# Mutating a minibinder against a cyanobacterial low-complexity protein

The target was a low-complexity protein from Cyanophyceae, possibly a single domain of it: MAMNKKQLLRSYATGERKFVGIKLSEFDLYGINLCGADLSDIKLEEFDLARAILRGVILRNAKLTDSCLDSADLTGADFRGANLRWSSFNCANLTEADLREATFESNSFYKASLIGANLQGVNLRDANLQEANLSGANLEGAILTKVTFDNTIMPDGSIRTEND

The starting design was a helical minibinder of 68 residues: DIEDDLREALNNLQSQLEESENKKVANEHVDELEQIKSEFKGAEEEEYAELFMRAFKLEQRFLKKLAE

A model of the two together, with the target as the first chain:
Amino acid sequence: MAMNKKQLLRSYATGERKFVGIKLSEFDLYGINLCGADLSDIKLEEFDLARAILRGVILRNAKLTDSCLDSADLTGADFRGANLRWSSFNCANLTEADLREATFESNSFYKASLIGANLQGVNLRDANLQEANLSGANLEGAILTKVTFDNTIMPDGSIRTEND
Amino acid sequence: DIEDDLREALNNLQSQLEESENKKVANEHVDELEQIKSEFKGAEEEEYAELFMRAFKLEQRFLKKLAE
Repeated sequence: MAMNKKQLLRSYATGERKFVGIKLSEFDLYGINLCGADLSDIKLEEFDLARAILRGVILRNAKLTDSCLDSADLTGADFRGANLRWSSFNCANLTEADLREATFESNSFYKASLIGANLQGVNLRDANLQEANLSGANLEGAILTKVTFDNTIMPDGSIRTEND
Repeated sequence: DIEDDLREALNNLQSQLEESENKKVANEHVDELEQIKSEFKGAEEEEYAELFMRAFKLEQRFLKKLAE
């Protein structure tokens, strides 16, 4: 059953936080505030989520392919198992986000904060990490081939400009 | 502020195209970026959201082409 944006926001305003597996009829969610919502299994393919306020949101196994999350506040978001192929996170705040088991392809994290983010074992091949901040991030086992580095702050705080 | 977001998106894409090691693919996207920038200069406030999504879609096409 598809919800529209107004129905979603009305439920959220009443205190509802569990929106597992919902489908939305509208693609424009620019600036939406759903902090702390459980959006597990949501289908948000090709959605505009720029500047969304999504602190602590649960997006486990969410389908977010081809979506714009530029400048979104995703602090502490749980993306485990999410499909993030071709999504953009330019200038997004992913501080302490959990990205384990998420699927990436051709993603941009240009100027994103990934401070303390958990990227263990993820495949970031071909990702753009120019000017991203990965201080304290967990990259153990991550695949970084063909990643673009330019003024990128690495997990140990060093700055990397050389590409692989 | 959607105007600031658009300005930042265009700056980010400009930087990505200029710094890309794949000059052929980057050059294929320069004209559209310049067109969006030109339209931004003459745009009214109600036009900014559409220009923002055009810039996003341009970036996505560029990144997909790089991965080929």

The site considered here lay in the target's loops. It included aromatic residues (Phe27, Tyr30, Phe47, Trp86), many acidic ones (Asp28, Glu46, Asp48, Asp66, Glu105, Asp126) and the basic Arg51. All structures and outcomes were computed, not measured by experiment.

Each trial mutated the best design so far and was compared with it.

## Trial 1: Met53Glu

Met53 lay in helix 3 of the starting binder, which had no reliable docking position and thus no assignable contacts. Met53Glu was predicted to reduce affinity and was dropped. The mutant could not be placed reliably either, so the structures offered no explanation.

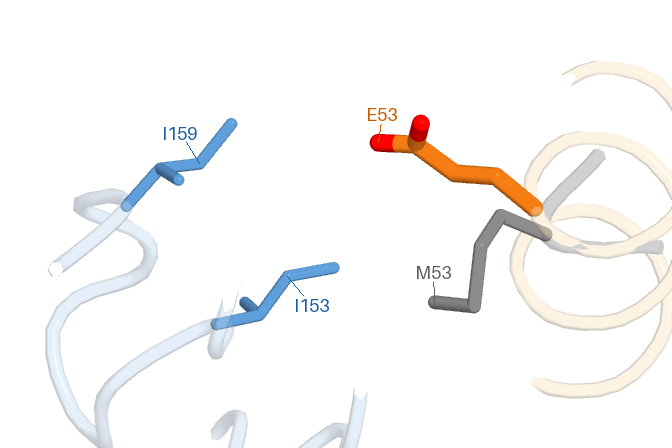
Met53Glu near target Ile153 and Ile159, with the old binder laid onto the new pose, the old side chain gray, the new one orange and target residues blue. In every panel, a dashed line is a polar contact in that particular model; the text counts only contacts that most of the models share.

## Trial 2: Leu63Asn

Leu63, also in binder helix 3, likewise had no assignable partner. For this binder, Leu63Asn was predicted to hinder binding, and leucine stayed. Docking remained uncertain. Asparagine suits helices less well than leucine, which may have contributed.

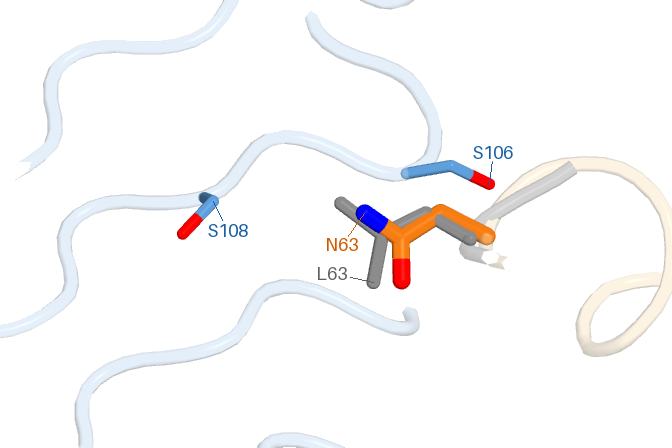
Leu63Asn shown with target Ser106 and Ser108.

## Trial 3: Glu19Lys and Glu59Leu

These mutations replaced glutamates in binder helices 1 and 3, neither with known contacts. After both, the binder was expected to bind more loosely, and neither was kept. With no dependable model of the complex, the cause was unclear.

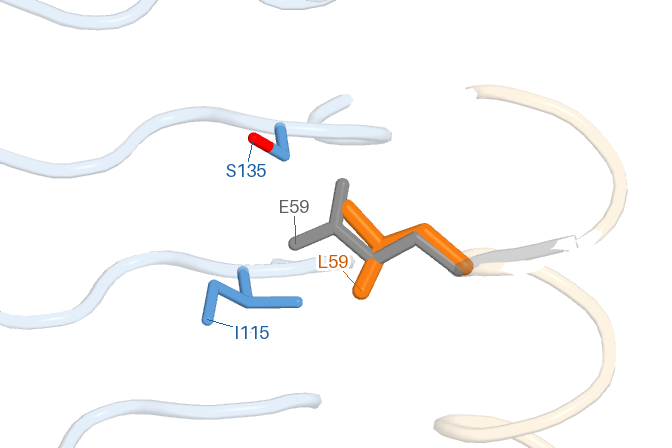
Glu59Leu near target Ile115 and Ser135, with the old binder laid onto the new pose.

## Trial 4: Phe52His

Phe52 was a nonpolar ring in binder helix 3, again without established contacts. Predicted affinity following Phe52His was higher, and the mutant became the best design so far.

The binder now docked in a defined way, with His52 resting against the target's Asp70 and hydrogen-bonding to it. Histidine has ring nitrogens that phenylalanine lacks, which probably suited this acidic neighborhood.

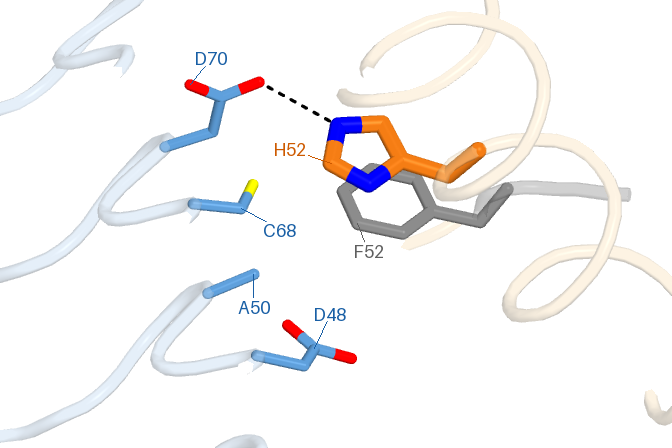
Phe52His shown with target Asp48, Ala50, Cys68 and Asp70.

## Trial 5: Ala67Lys

Ala67, at the end of binder helix 3, only grazed the target's Ser106 and Asp126. The predicted outcome of Ala67Lys was a large loss of binding, and it was not kept. The defined docking disappeared. The contacts did not explain this, since a lysine near an aspartate looked chemically reasonable.

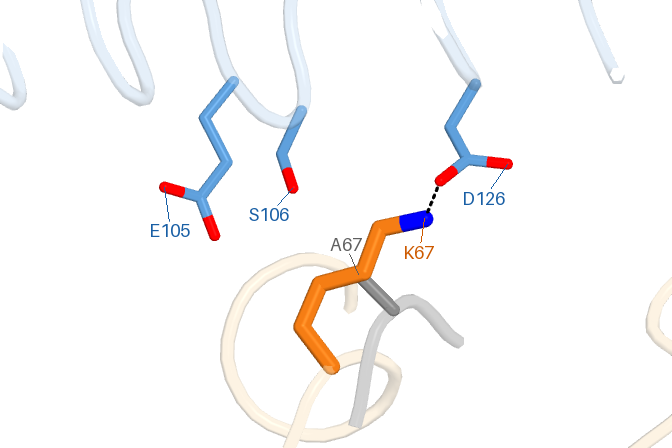
Ala67Lys shown with target Glu105, Ser106 and Asp126.

## Trial 6: Glu8Val and Gln60His

Glu8, in binder helix 1, lay against the target's Cys91 and Lys111, with a salt bridge to Lys111 and a hydrogen bond to Tyr110. Gln60, in helix 3, hydrogen-bonded to the backbone of target Trp86.

The pair was predicted to reduce affinity sharply and was discarded. No reliable placement remained. Valine could not reproduce the glutamate's polar bonds, but either mutation might have been responsible.

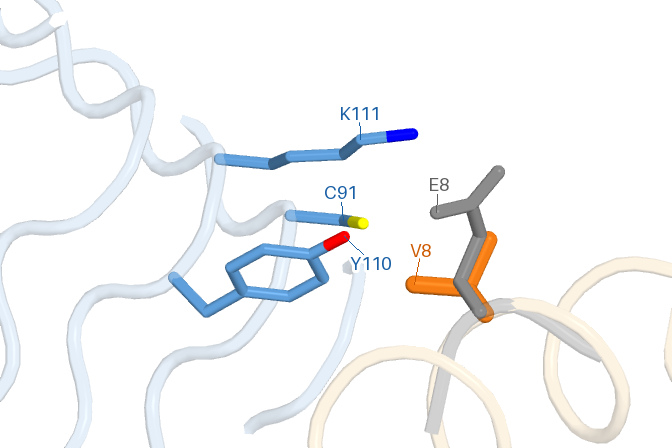
Glu8Val shown with target Cys91, Tyr110 and Lys111.

## Trial 7: Gln60Arg and Ala67Lys

In binder helix 3, Gln60 bonded to the backbone of target Trp86, while Ala67 just brushed the target's Ser106 and Asp126. Together, Gln60Arg and Ala67Lys were predicted to help binding, and both were carried forward.

Arg60 kept the backbone bond and also lay against Trp86. Lys67 packed against the same tryptophan, hydrogen-bonded to Ser106 and formed a salt bridge with Asp126. The binder shifted, so that its Ile2 backbone and Asp5 bonded to target Tyr30. Meanwhile Asp5 let go of target Ser71, and Glu8 of target Cys91 and Tyr110.

Long, basic side chains plausibly suited an aromatic ring surrounded by acids. Ala67Lys alone had fared badly, so its effect apparently depended on Arg60 or the shifted position. Gln60Arg was not tested alone.

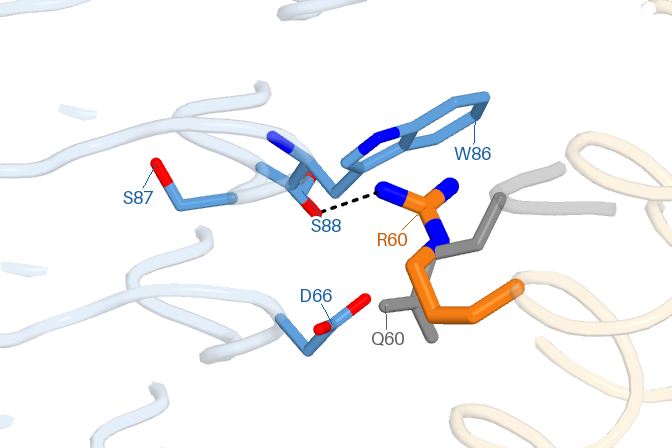
Gln60Arg shown with target Asp66, Trp86, Ser87 and Ser88.

## Trial 8: Asp5Tyr

Asp5, in binder helix 1, nestled against the target's Tyr30 and Arg51, hydrogen-bonding to the first and forming a salt bridge with the second. After Asp5Tyr, the binder was expected to bind more loosely, so aspartate stayed.

Tyr5 merely rested on Arg51, and the bond from the binder's Ile2 backbone to Tyr30 vanished. A neutral ring was probably a poor substitute for the charge that paired with arginine.

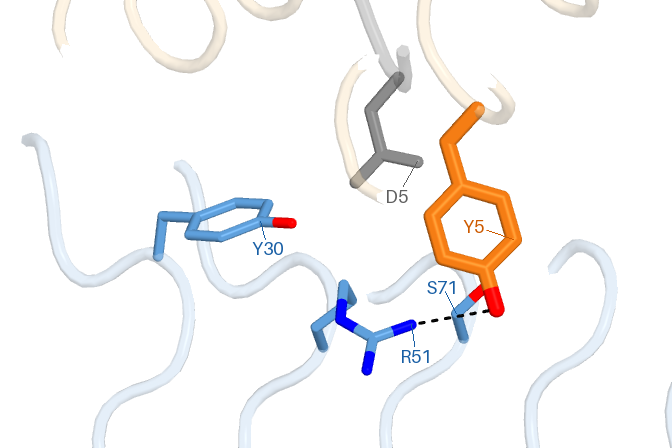
Asp5Tyr shown with target Tyr30, Arg51 and Ser71.

## Trial 9: Phe56Ser

Phe56, in the middle of binder helix 3, covered the target's Asp66, Ser67, Cys68 and Ser88. Computed affinity following Phe56Ser was much lower, and the mutation was rejected. The binder no longer docked convincingly, probably because serine was too small to fill the space the ring had occupied.

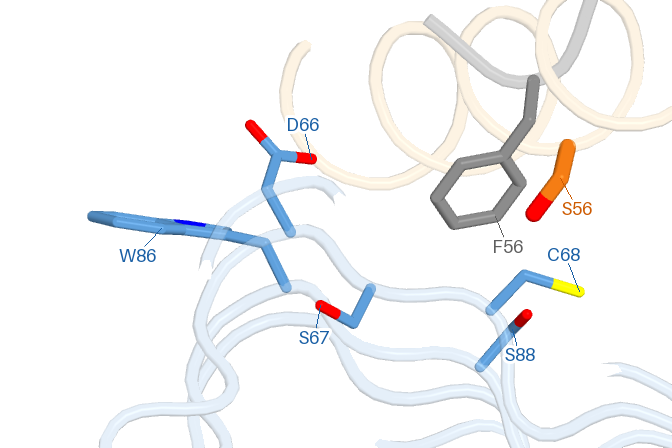
Phe56Ser shown with target Asp66, Ser67, Cys68, Trp86 and Ser88.

## Trial 10: Ile2Glu and Arg60Leu

The binder's Ile2, in helix 1, lay against target Tyr30 and bonded to it through its own backbone. Arg60, in helix 3, packed against target Trp86 and bonded to the tryptophan's backbone. The predicted outcome was essentially no change in binding, and the pair was not adopted.

Glu2 still touched and hydrogen-bonded to Tyr30. Leu60 packed against the target's Asp66 and Trp86 without a hydrogen bond. The binder shifted: its Asp5 traded contacts with target Tyr30 and Arg51 for a bond to Ser71, and its Glu8 regained target Cys91 and Tyr110. Gains and losses may have balanced.

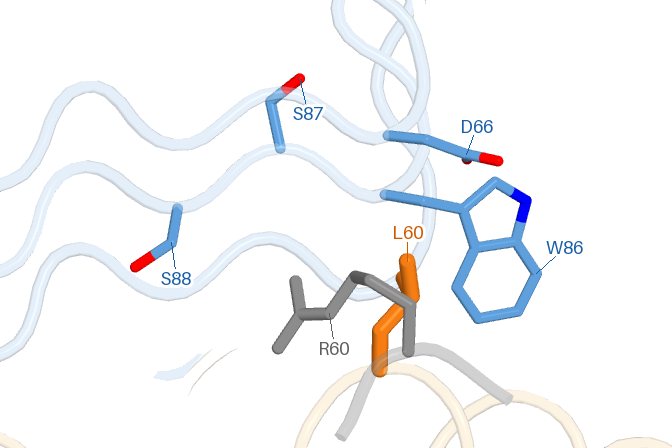
Arg60Leu shown with target Asp66, Trp86, Ser87 and Ser88.

## Trial 11: Met53Gln and Lys64Ser

In binder helix 3, Met53 lay across the target's Glu46, Phe47 and Asp48. Lys64 formed a salt bridge with target Asp66 and leaned on Trp86. These mutations were predicted to cut affinity steeply and were dropped.

Docking became uncertain. Glutamine was more polar than methionine, and serine lacked lysine's reach and charge, so either could have been to blame.

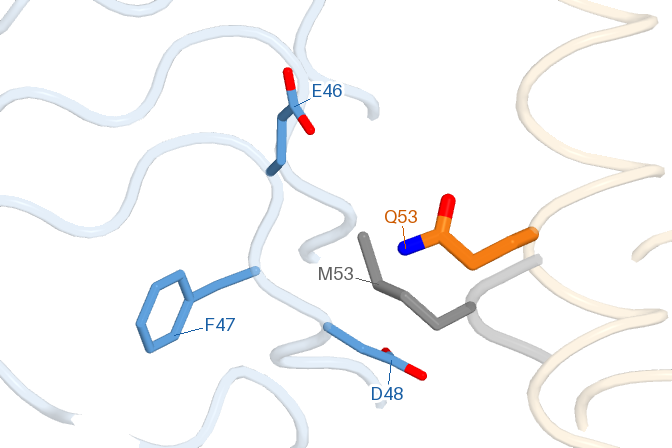
Met53Gln shown with target Glu46, Phe47 and Asp48.

## Trial 12: Asp5Asn and Met53Leu

The binder's Asp5 engaged target Tyr30 and Arg51, and its Met53 covered target Glu46, Phe47 and Asp48. For this binder, the two conservative substitutions were predicted to hinder binding severely, and neither was kept.

The complex lost its defined arrangement. Asparagine removed the charge needed for the salt bridge, while branched leucine may have fitted less well than flexible methionine. Their effects could not be separated.

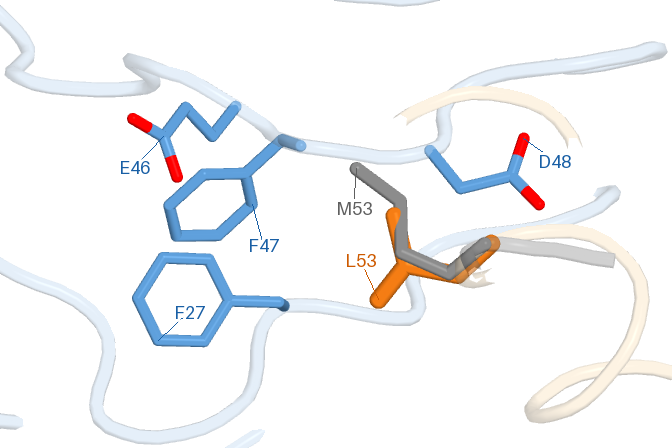
Met53Leu shown with target Phe27, Glu46, Phe47 and Asp48.

## Trial 13: Met53Arg and Lys57Tyr

Met53 rested on the target's Glu46, Phe47 and Asp48. One turn along binder helix 3, Lys57 lay against Glu46 and formed a salt bridge with it. After both mutations, the binder was expected to bind far more loosely, and they were discarded.

No trustworthy docking emerged, despite placing arginine near acidic residues. Losing the methionine's packing, the lysine's salt bridge or both could have accounted for this.

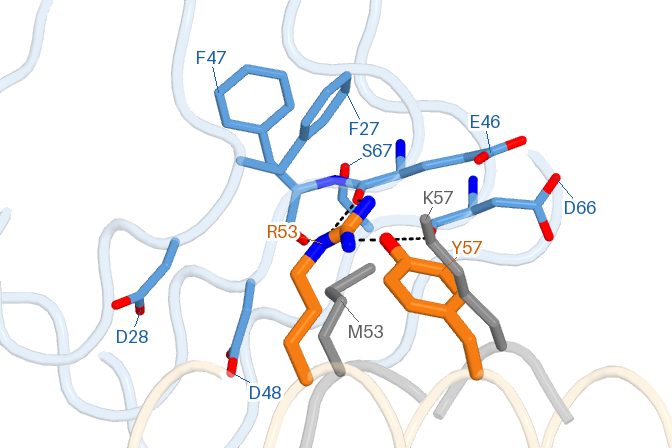
Met53Arg and Lys57Tyr shown with target Phe27, Asp28, Glu46, Phe47, Asp48, Asp66 and Ser67.

## Trial 14: Lys67Arg

The binder's Lys67 packed against target Trp86, hydrogen-bonded to Ser106 and paired with Asp126. Predicted affinity following Lys67Arg was much lower, so lysine remained.

Arg67 kept the Ser106 bond and formed a salt bridge with target Glu105, but lost Trp86 and Asp126. Positive charge alone was apparently insufficient, and the broader tip of arginine may have fitted poorly beside the tryptophan.

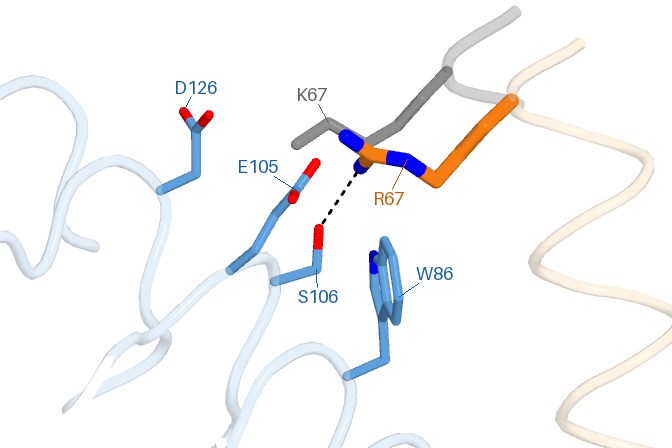
Lys67Arg shown with target Trp86, Glu105, Ser106 and Asp126.

## Trial 15: Phe56Trp

The binder's Phe56 sat over target Asp66, Ser67, Cys68 and Ser88. The predicted outcome of Phe56Trp was a loss of binding, and it was not retained.

Trp56 kept those partners and added a hydrogen bond to the Asp66 backbone, while the binder's Met53 gained contacts with target Asp28 and Asp48. These additions did not explain the decline. Taken with the serine result, it suggested that phenylalanine was about the size this spot accommodated.

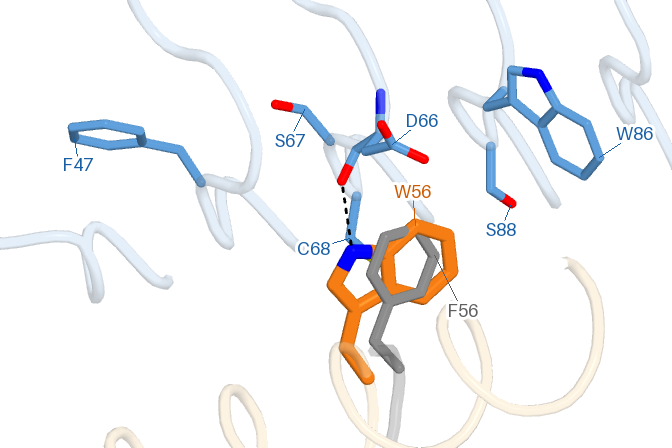
Phe56Trp shown with target Phe47, Asp66, Ser67, Cys68, Trp86 and Ser88.

## Trial 16: Glu50Val

Glu50, early in binder helix 3, had no lasting contact with the target. Glu50Val was predicted to enhance affinity greatly and gave the new best design so far.

Val50 packed against the target's Phe27. The likely benefit was a nonpolar partner for that ring, perhaps helped by removing a negative charge from the vicinity of an acidic surface.

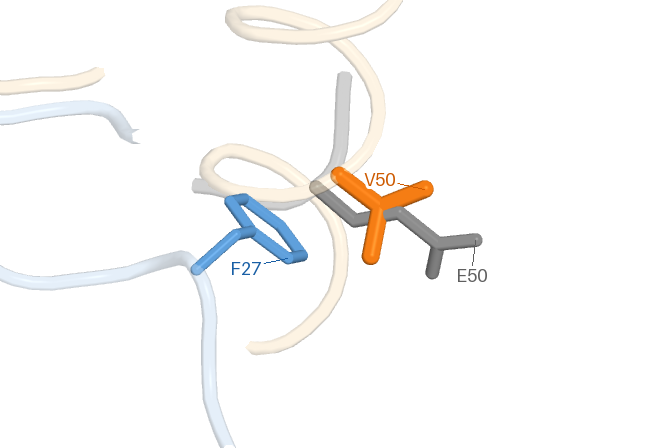
Glu50Val shown with target Phe27.

## Trial 17: Asp5Tyr

In the binder now carrying Val50, Asp5 still hydrogen-bonded to target Tyr30 and formed a salt bridge with Arg51. Here Asp5Tyr was predicted to hinder binding strongly, and it was rejected.

Tyr5 lay against the target's Ala50 and Asp70 instead, hydrogen-bonding to Asp70, and the binder's Met53 lost touch with target Glu46. As in trial 8, the ring's contacts apparently could not replace those of aspartate.

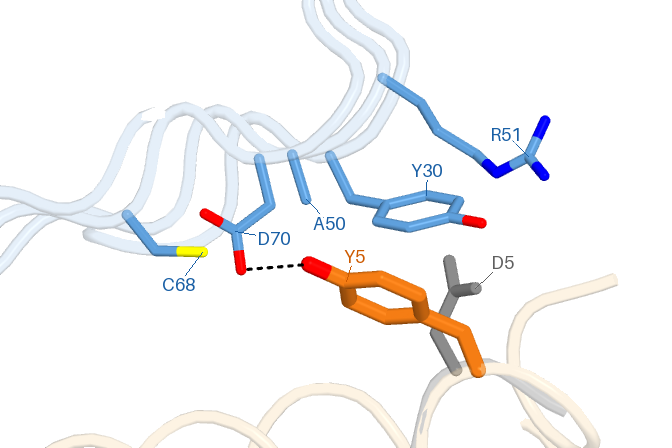
Asp5Tyr shown with target Tyr30, Ala50, Arg51, Cys68 and Asp70.

## Trial 18: Ala49Met

Ala49, in binder helix 3, sat against the target's Asp28. After Ala49Met, the binder was expected to bind much more loosely, so alanine stayed.

Met49 reached target Tyr30 as well as Asp28. However, the binder's Asp1 lost its backbone bond to Tyr30, Val50 left target Phe27, and Lys57 stopped packing against target Glu46. The longer side chain probably acted as a wedge.

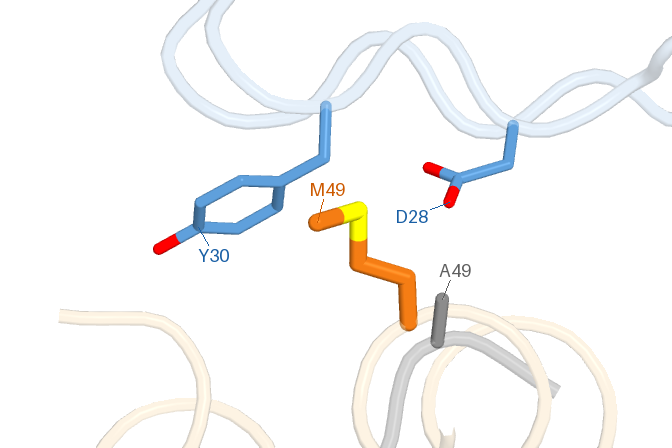
Ala49Met shown with target Asp28 and Tyr30.

## Trial 19: Gly42Glu

Gly42, in binder helix 2, made no persistent contact with the target. Computed affinity following Gly42Glu was about the same, and the mutation was not adopted. Glu42 found no partner either, consistent with a position outside the interface.

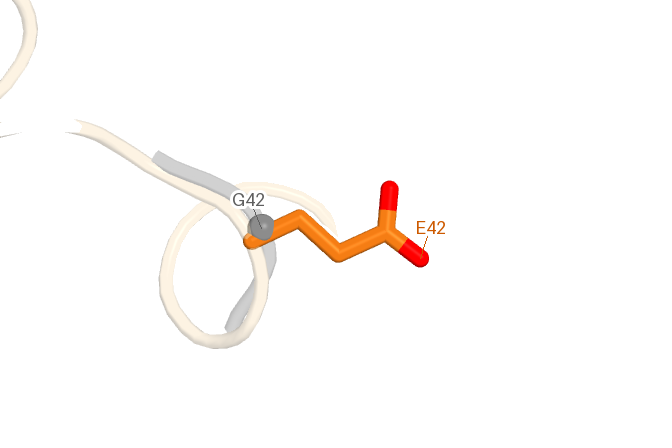
Gly42Glu, with no target residue close enough to be drawn.

## The final design

The best design overall came from trial 16 and carried Glu50Val, Phe52His, Gln60Arg and Ala67Lys: DIEDDLREALNNLQSQLEESENKKVANEHVDELEQIKSEFKGAEEEEYAVLHMRAFKLERRFLKKLKE

It was predicted to bind far better than the start, with a confidently modelled interface. In this model, the binder's His52 bonded to target Asp48 rather than Asp70, Arg60 simply packed against target Trp86, and Lys67 paired with both Glu105 and Asp126 of the target.

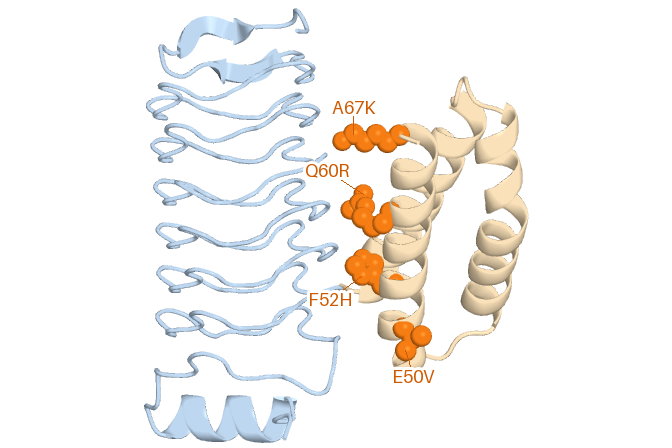
The whole final complex, with the target pale blue, the binder pale orange and side chains that differ from the start as orange spheres.

## What this target wants from a binder

The predictions favored an interface carried by binder helix 3, with closely fitted nonpolar residues. These were a small alanine at 49 against target Asp28, valine at 50 on target Phe27, methionine at 53 over target Phe27 and Phe47, and phenylalanine at 56 over target Asp66 to Cys68. The case for Met53 was less direct, because in the docked binder it was only changed alongside other residues.

Around these, the models favored partners for the target's acids: histidine at binder position 52 for Asp48 or Asp70, and lysines at 57, 64 and 67 for Glu46, Asp66 and Glu105 with Asp126, respectively. The side chains at 60, 64 and 67 also packed against target Trp86, with arginine or leucine tolerated at 60 in the combinations tried. Helix 1 supplied a second anchor, where aspartate at 5 engaged target Tyr30 and Arg51.

The predictions argued against removing the charge at binder position 5, enlarging Ala49, making Phe56 much smaller or larger, and exchanging Lys67 for arginine. They favored side chains matched in size and charge to their partners over those that merely added contacts.